An arginine projects from a helix of a bacterial universal stress protein, at a site where leucines and a tyrosine lie alongside acidic side chains. This protein is the target, and the binder is a nanobody. The structures and effects on binding described here are a model's predictions, presumably reasonable but never measured.

Target: MYHRILVAVENSEADRAILAHVARLAKLTGAELLLVHVADGWAARHFDELKLRESEEMKADRAYLEELRRDLTSQGFTVEARLALGDPATELIKAAADQHADLIAMSTHGHRFISDVLHGATADRVRHLVKIPVLLLRAQ

Starting nanobody: DVQLQASGGGSVQAGGSLRLSCVASQNIYGAVSVGWYRQVPGSQRERVALILGDLPMYAGSVEGRFTISRDNAKNSIYLQMNNLKPEDSAVYYCRALIGRVYWGQGTQVTVSS

Numbering is sequential along each chain, not by an antibody scheme. Each mutant is made from, and compared with, the parent sequence, meaning the best nanobody so far.

## Tyr29Gln

Tyr29Gln scores level with the parent sequence and is not kept. This CDR1 position stops packing against the target's Arg16 and loses a side-chain hydrogen bond to it, but the backbone hydrogen bond survives. The ring appears dispensable.

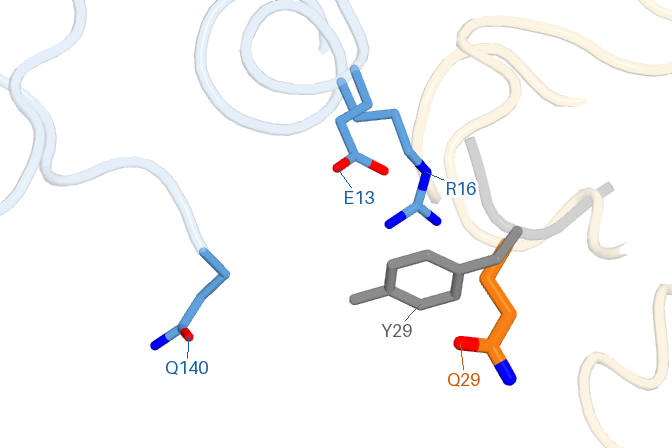
Tyr29Gln near the target's Glu13 and Arg16, with the old side chain gray, the new one orange and target residues blue. In every panel, a dashed line is a polar contact in that particular model; the description keeps to bonds found in a majority of the models.

## Asp54Gln/Arg95Trp/Leu97Phe

Asp54Gln/Arg95Trp/Leu97Phe is a large predicted loss. In the parent sequence, CDR2's Asp54 pairs with the target's Arg24, while in CDR3, Arg95 pairs with target Glu67 and Asp71 and Leu97 rests on target Tyr64, Glu67 and Leu68. The mutant cannot be placed reliably. Removing charges and adding bulk could both contribute.

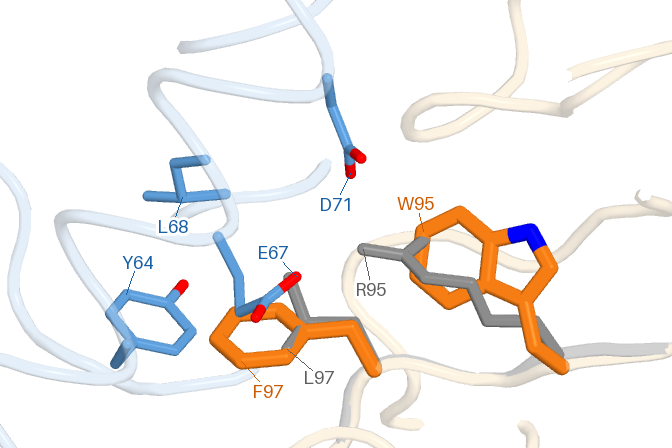
Arg95Trp and Leu97Phe laid onto the earlier pose, beside target Tyr64, Glu67, Leu68 and Asp71.

## Val32Asn

Val32Asn in CDR1 scores far below the parent sequence. Valine packs against the target's Asp15, Arg16 and Tyr64. Asparagine hydrogen-bonds to that tyrosine and to the backbone of target Ser12 and Arg16, but these bonds probably do not repay the cost of taking an amide out of water.

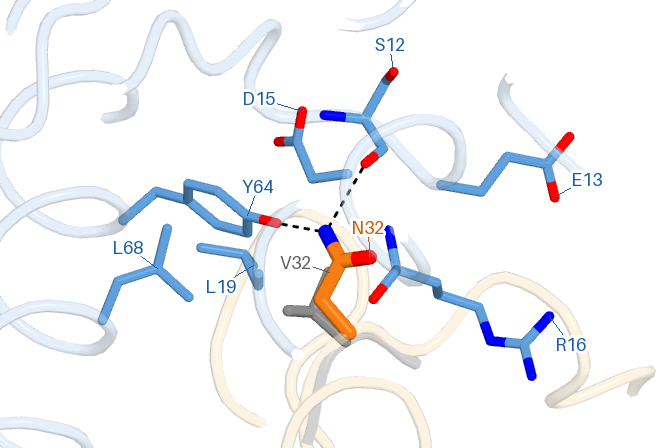
Val32Asn among target Ser12, Asp15, Arg16, Leu19 and Tyr64.

## Gly99Leu

Gly99Leu is a predicted gain and becomes the parent sequence. The CDR3 glycine only grazes the target, whereas leucine lies against target Ser12 and Tyr64. The nanobody's Val32, Leu52 and Leu55 also gain contacts, while its Arg47 loses a hydrogen bond, so the benefit may reflect a broader resettling.

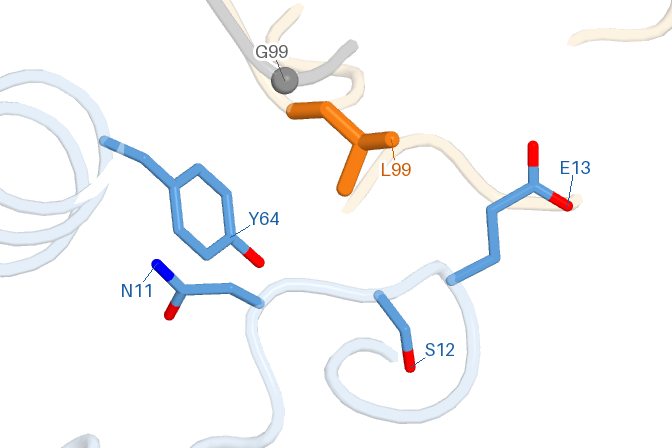
Gly99Leu beside target Ser12 and Tyr64.

## Ser33Arg

Ser33Arg is predicted to be severely damaging. The CDR1 serine hydrogen-bonds to the target's Asp71, and the mutant has no dependable binding pose. Arginine suits aspartate in charge, but probably lacks room here, with the nanobody's Leu50 and Arg95 already on the same residue.

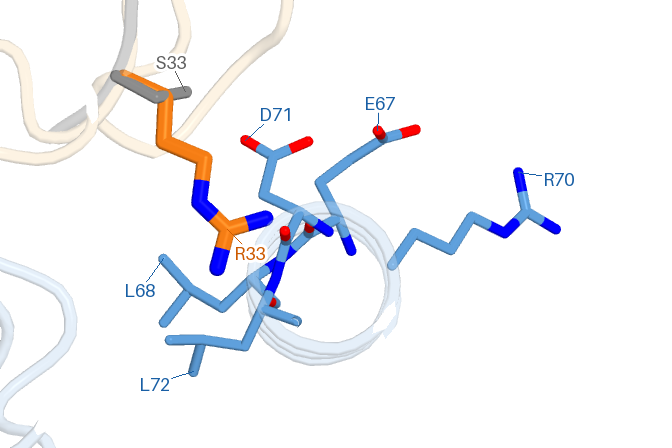
Ser33Arg laid onto the earlier pose, near target Glu67 and Asp71.

## Leu99His

With Leu99His, the nanobody is expected to be a weaker binder. Leucine's packing against target Ser12 and Tyr64 gives way to a glancing contact with the tyrosine. The polar ring may be awkward to accommodate, though the lost contact alone need not explain the result.

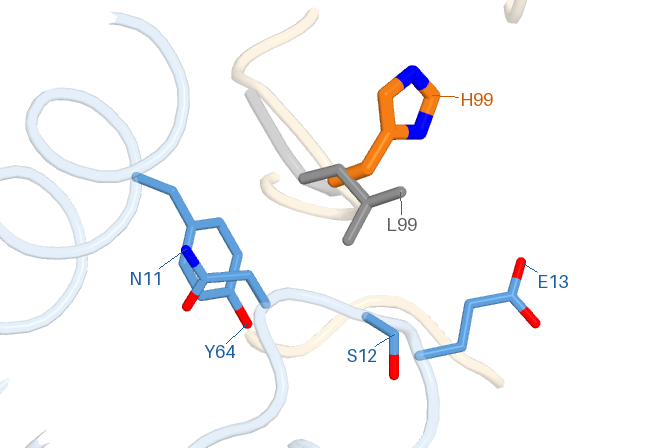
Leu99His near target Ser12 and Tyr64.

## Gly30Ser/Gly53Leu/Leu55Trp

Gly30Ser/Gly53Leu/Leu55Trp is predicted to be advantageous, and all three mutations are carried forward. Where glycines made only faint contact, Ser30 in CDR1 meets the target's Glu13, and Leu53 in CDR2 covers target Arg16, Leu19 and Ala20, with a backbone hydrogen bond to the arginine.

Leu55 contacted target Gln75 and Phe77, while Trp55 lies across target Ala23, Arg24 and Lys27. The nanobody's Ala31 and Asp54 also gain bonds to target Arg16. Covering more of this helix plausibly helps, but no single mutation can be credited.

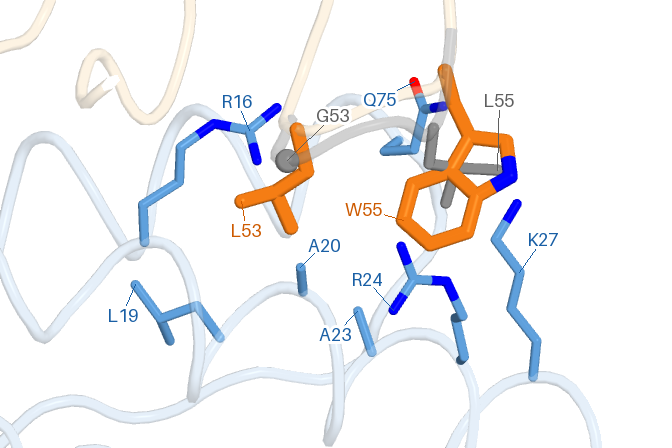
Gly53Leu and Leu55Trp along target Arg16, Leu19, Ala20, Ala23, Arg24 and Lys27.

## Ser33Gly

Ser33Gly scores below the parent sequence. Without the hydroxyl, the hydrogen bond to the target's Asp71 disappears and no persistent contact replaces it. Together with the arginine result, this suggests a need for a small hydrogen-bond donor.

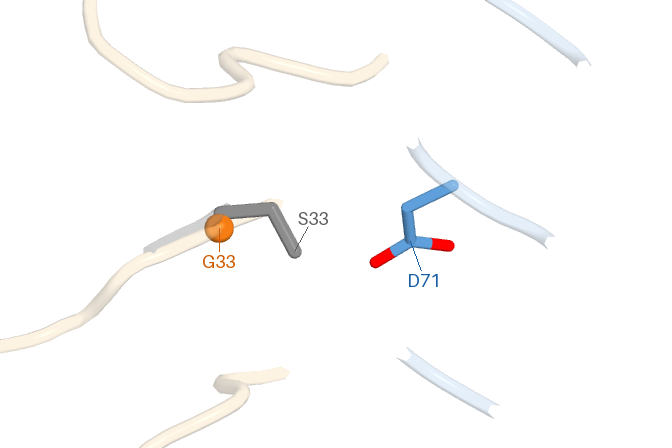
Ser33Gly beside target Asp71.

## Tyr29Ser/Leu53Gly/Leu99Arg

Tyr29Ser/Leu53Gly/Leu99Arg is a predicted loss. Ser29 keeps the backbone bond to the target's Arg16, but Gly53 gives up its own, along with the packing on target Leu19 and Ala20. Arg99 trades leucine's packing for a hydrogen bond to the backbone of target Asn11. Uncovering the helix is a plausible but unisolated cause.

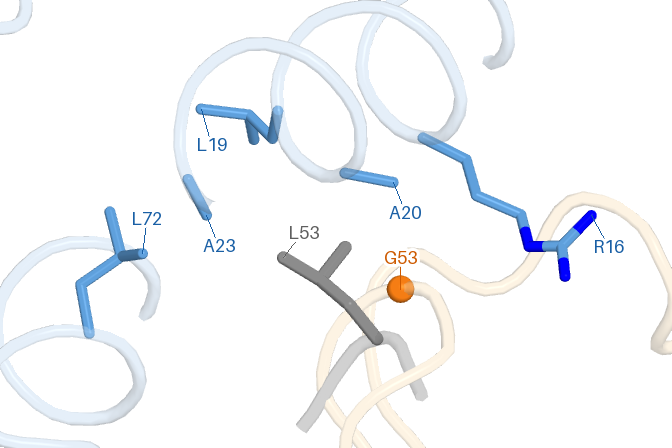
Leu53Gly near target Arg16, Leu19 and Ala20.

## Ser30Arg/Trp55Tyr/Leu99Arg

Ser30Arg/Trp55Tyr/Leu99Arg is expected to be a weaker binder. Arg30 adds a salt bridge to the target's Glu13, but Tyr55 exchanges tryptophan's spread over target Ala23, Arg24 and Lys27 for a backbone bond to target Gln75. Arg99 contacts target Asn11 instead of Ser12 and Tyr64. An exposed salt bridge may be too little compensation for the other changes.

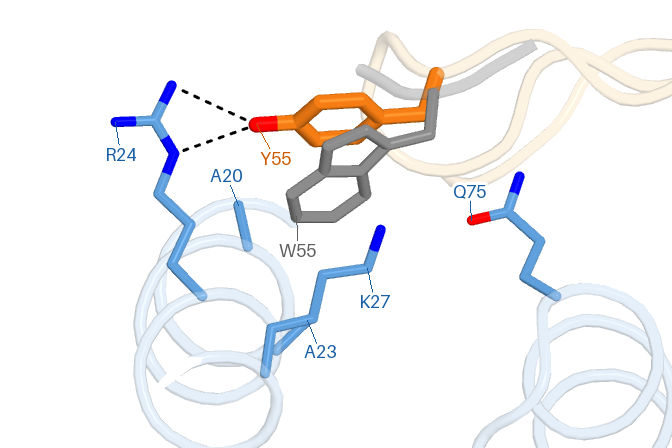
Trp55Tyr near target Ala23, Arg24, Lys27 and Gln75.

## Tyr29Glu

Tyr29Glu is predicted to be tolerated, with no clear change, so tyrosine stays. Glutamate keeps the backbone hydrogen bond to the target's Arg16 without forming a salt bridge. Again, the main chain seems to do the work.

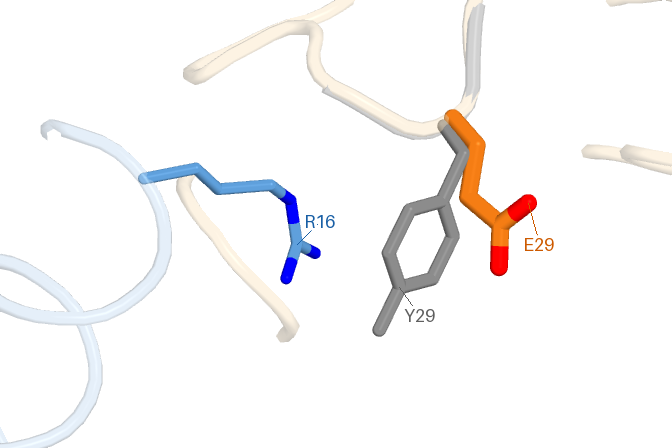
Tyr29Glu beside target Arg16.

## Ser30Gly/Ser33Arg/Leu50Ile

Ser30Gly/Ser33Arg/Leu50Ile scores far below the parent sequence. Ser30 contacted the target's Glu13, and both Ser33 and CDR2's Leu50 met its Asp71, but the mutant's placement is uncertain. Ser33Arg was severely damaging alone and may suffice here, leaving the other mutations hard to judge.

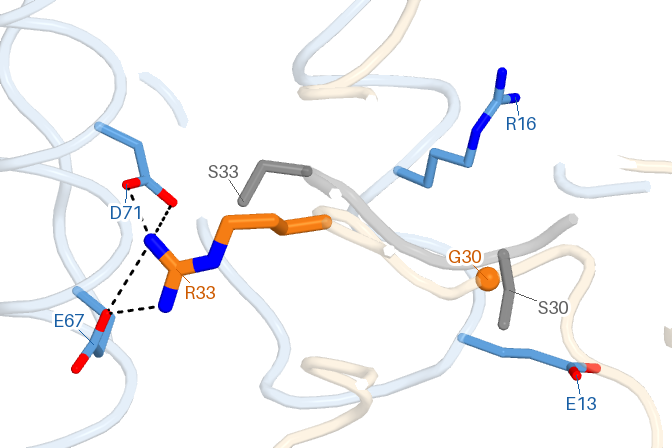
Ser30Gly and Ser33Arg with target Glu13, Arg16, Glu67 and Asp71.

## Leu52His

Leu52His brings a large predicted loss. The CDR2 leucine nestles against target Asp71, Leu72 and Gln75, and with histidine the model finds no convincing complex. A flat, polar ring is probably a poor substitute in this partly hydrophobic space.

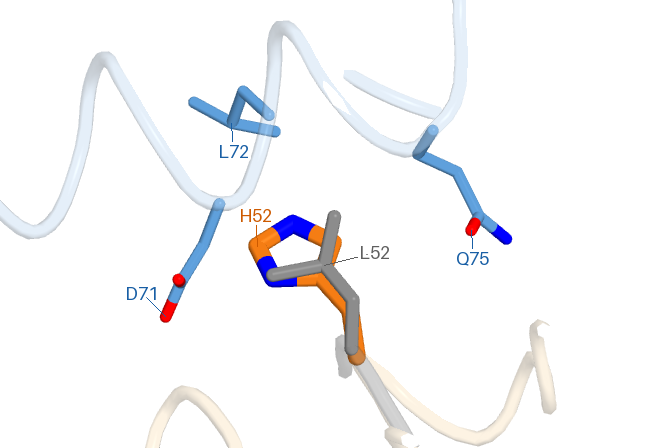
Leu52His laid onto the earlier pose, against target Asp71, Leu72 and Gln75.

## Leu99Gly

Leu99Gly scores above the parent sequence and is kept, reversing the earlier mutation. Glycine only brushes target Asn11, Ser12 and Tyr64. Elsewhere, the nanobody's Val32 regains target Asp15, its Val101 reaches target Ala63, and its Trp55 swaps target Arg24 for Phe77.

These contacts do not clearly explain the gain. The preference at position 99 may have shifted with the intervening CDR1 and CDR2 mutations.

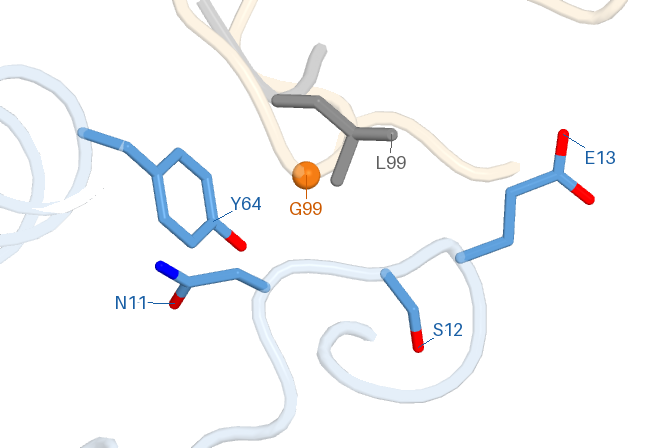
Leu99Gly near target Asn11, Ser12 and Tyr64.

## Leu97Lys

Leu97Lys is predicted to be highly damaging. Lysine forms a salt bridge to the target's Glu67 and a hydrogen bond to the backbone of its Tyr64, but abandons its Leu68. The nanobody's Val32 also leaves that leucine, and its Ser33 releases target Asp71. The charge seems to disrupt a hydrophobic cluster worth more than the new bonds.

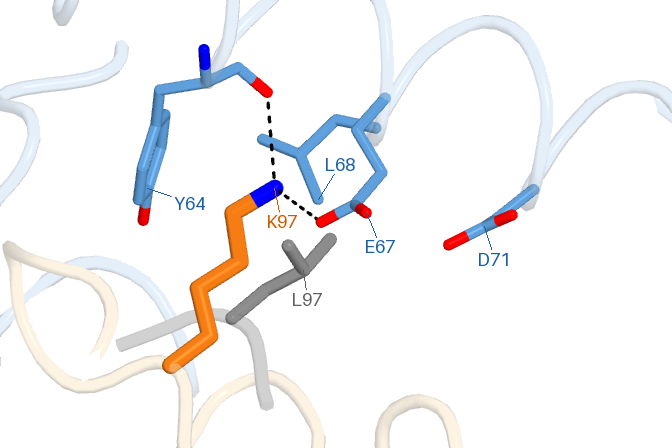
Leu97Lys among target Tyr64, Glu67, Leu68 and Asp71.

## Ser30Ala

Ser30Ala scores about the same as the parent sequence, which is retained. Alanine touches the target's Glu13 just as serine does, so the hydroxyl appears unnecessary.

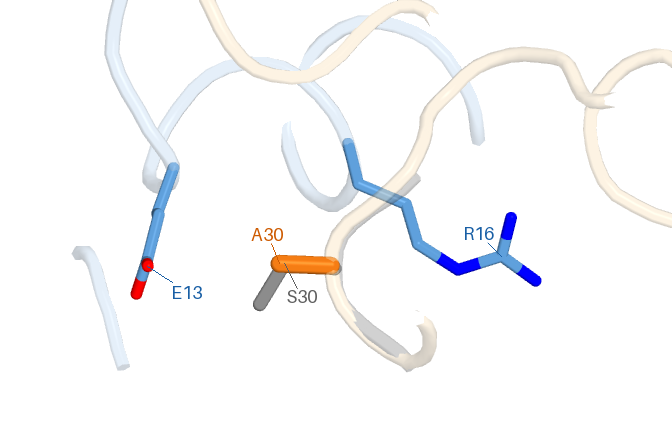
Ser30Ala near target Glu13 and Arg16.

## Leu53Gly/Trp55Tyr/Met57Tyr

Leu53Gly/Trp55Tyr/Met57Tyr, all in CDR2, is a predicted loss. Gly53 loses its hold on target Arg16 and Leu19, Tyr55 trades target Ala23 and Phe77 for Arg24, and Tyr57 keeps target Ser74 but not Gln75. The nanobody's Ala31 and Asp54 also release target Arg16. Reduced hydrophobic cover may be responsible, though the mutations' shares are unknown.

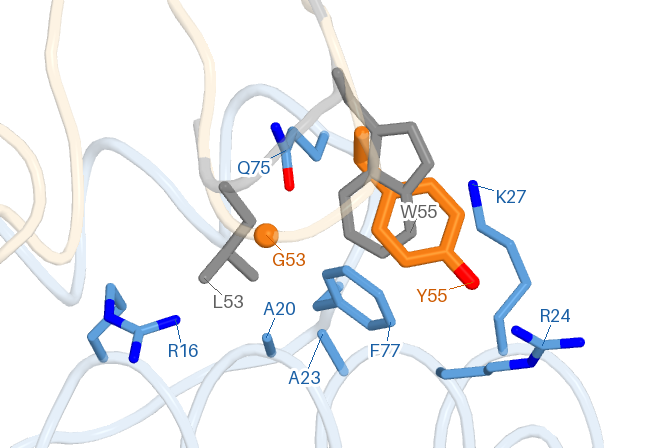
Leu53Gly and Trp55Tyr near target Arg16, Ala20, Ala23, Arg24, Lys27 and Phe77.

## What the target favors

The best design differs from the start by Gly30Ser/Gly53Leu/Leu55Trp. It scores far above the starting nanobody, and its interface is predicted with confidence.

Final nanobody: DVQLQASGGGSVQAGGSLRLSCVASQNIYSAVSVGWYRQVPGSQRERVALILLDWPMYAGSVEGRFTISRDNAKNSIYLQMNNLKPEDSAVYYCRALIGRVYWGQGTQVTVSS

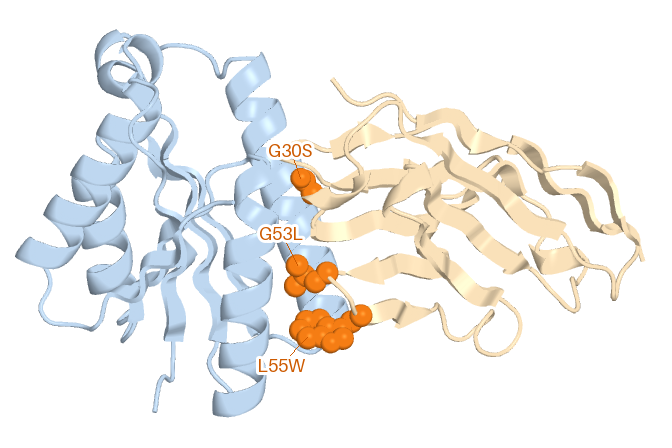
The final complex, with the target pale blue, the nanobody pale orange and side chains that differ from the start as orange spheres.

The predictions favor aliphatic side chains at nanobody positions 32, 52 and 97, over the target's Leu19, Leu68, Leu72 and Tyr64. They also favor Leu53 and Trp55, covering target Ala20, Ala23, Lys27 and Phe77, although neither was tested alone.

Polar contacts center on two target residues. Asp71 takes a hydrogen bond from the nanobody's small Ser33 and salt bridges from its Arg95 and framework Arg47. Arg16 is held by the nanobody's Asp54 and its backbone at positions 31 and 53.

Nanobody position 29 tolerates glutamine or glutamate, position 30 accepts alanine, and position 99 depends on context, with glycine preferred in the final design. The changes to avoid are a long side chain or none at 33, and polar or charged replacements at 32, 52 and 97, even when they add a hydrogen bond or salt bridge.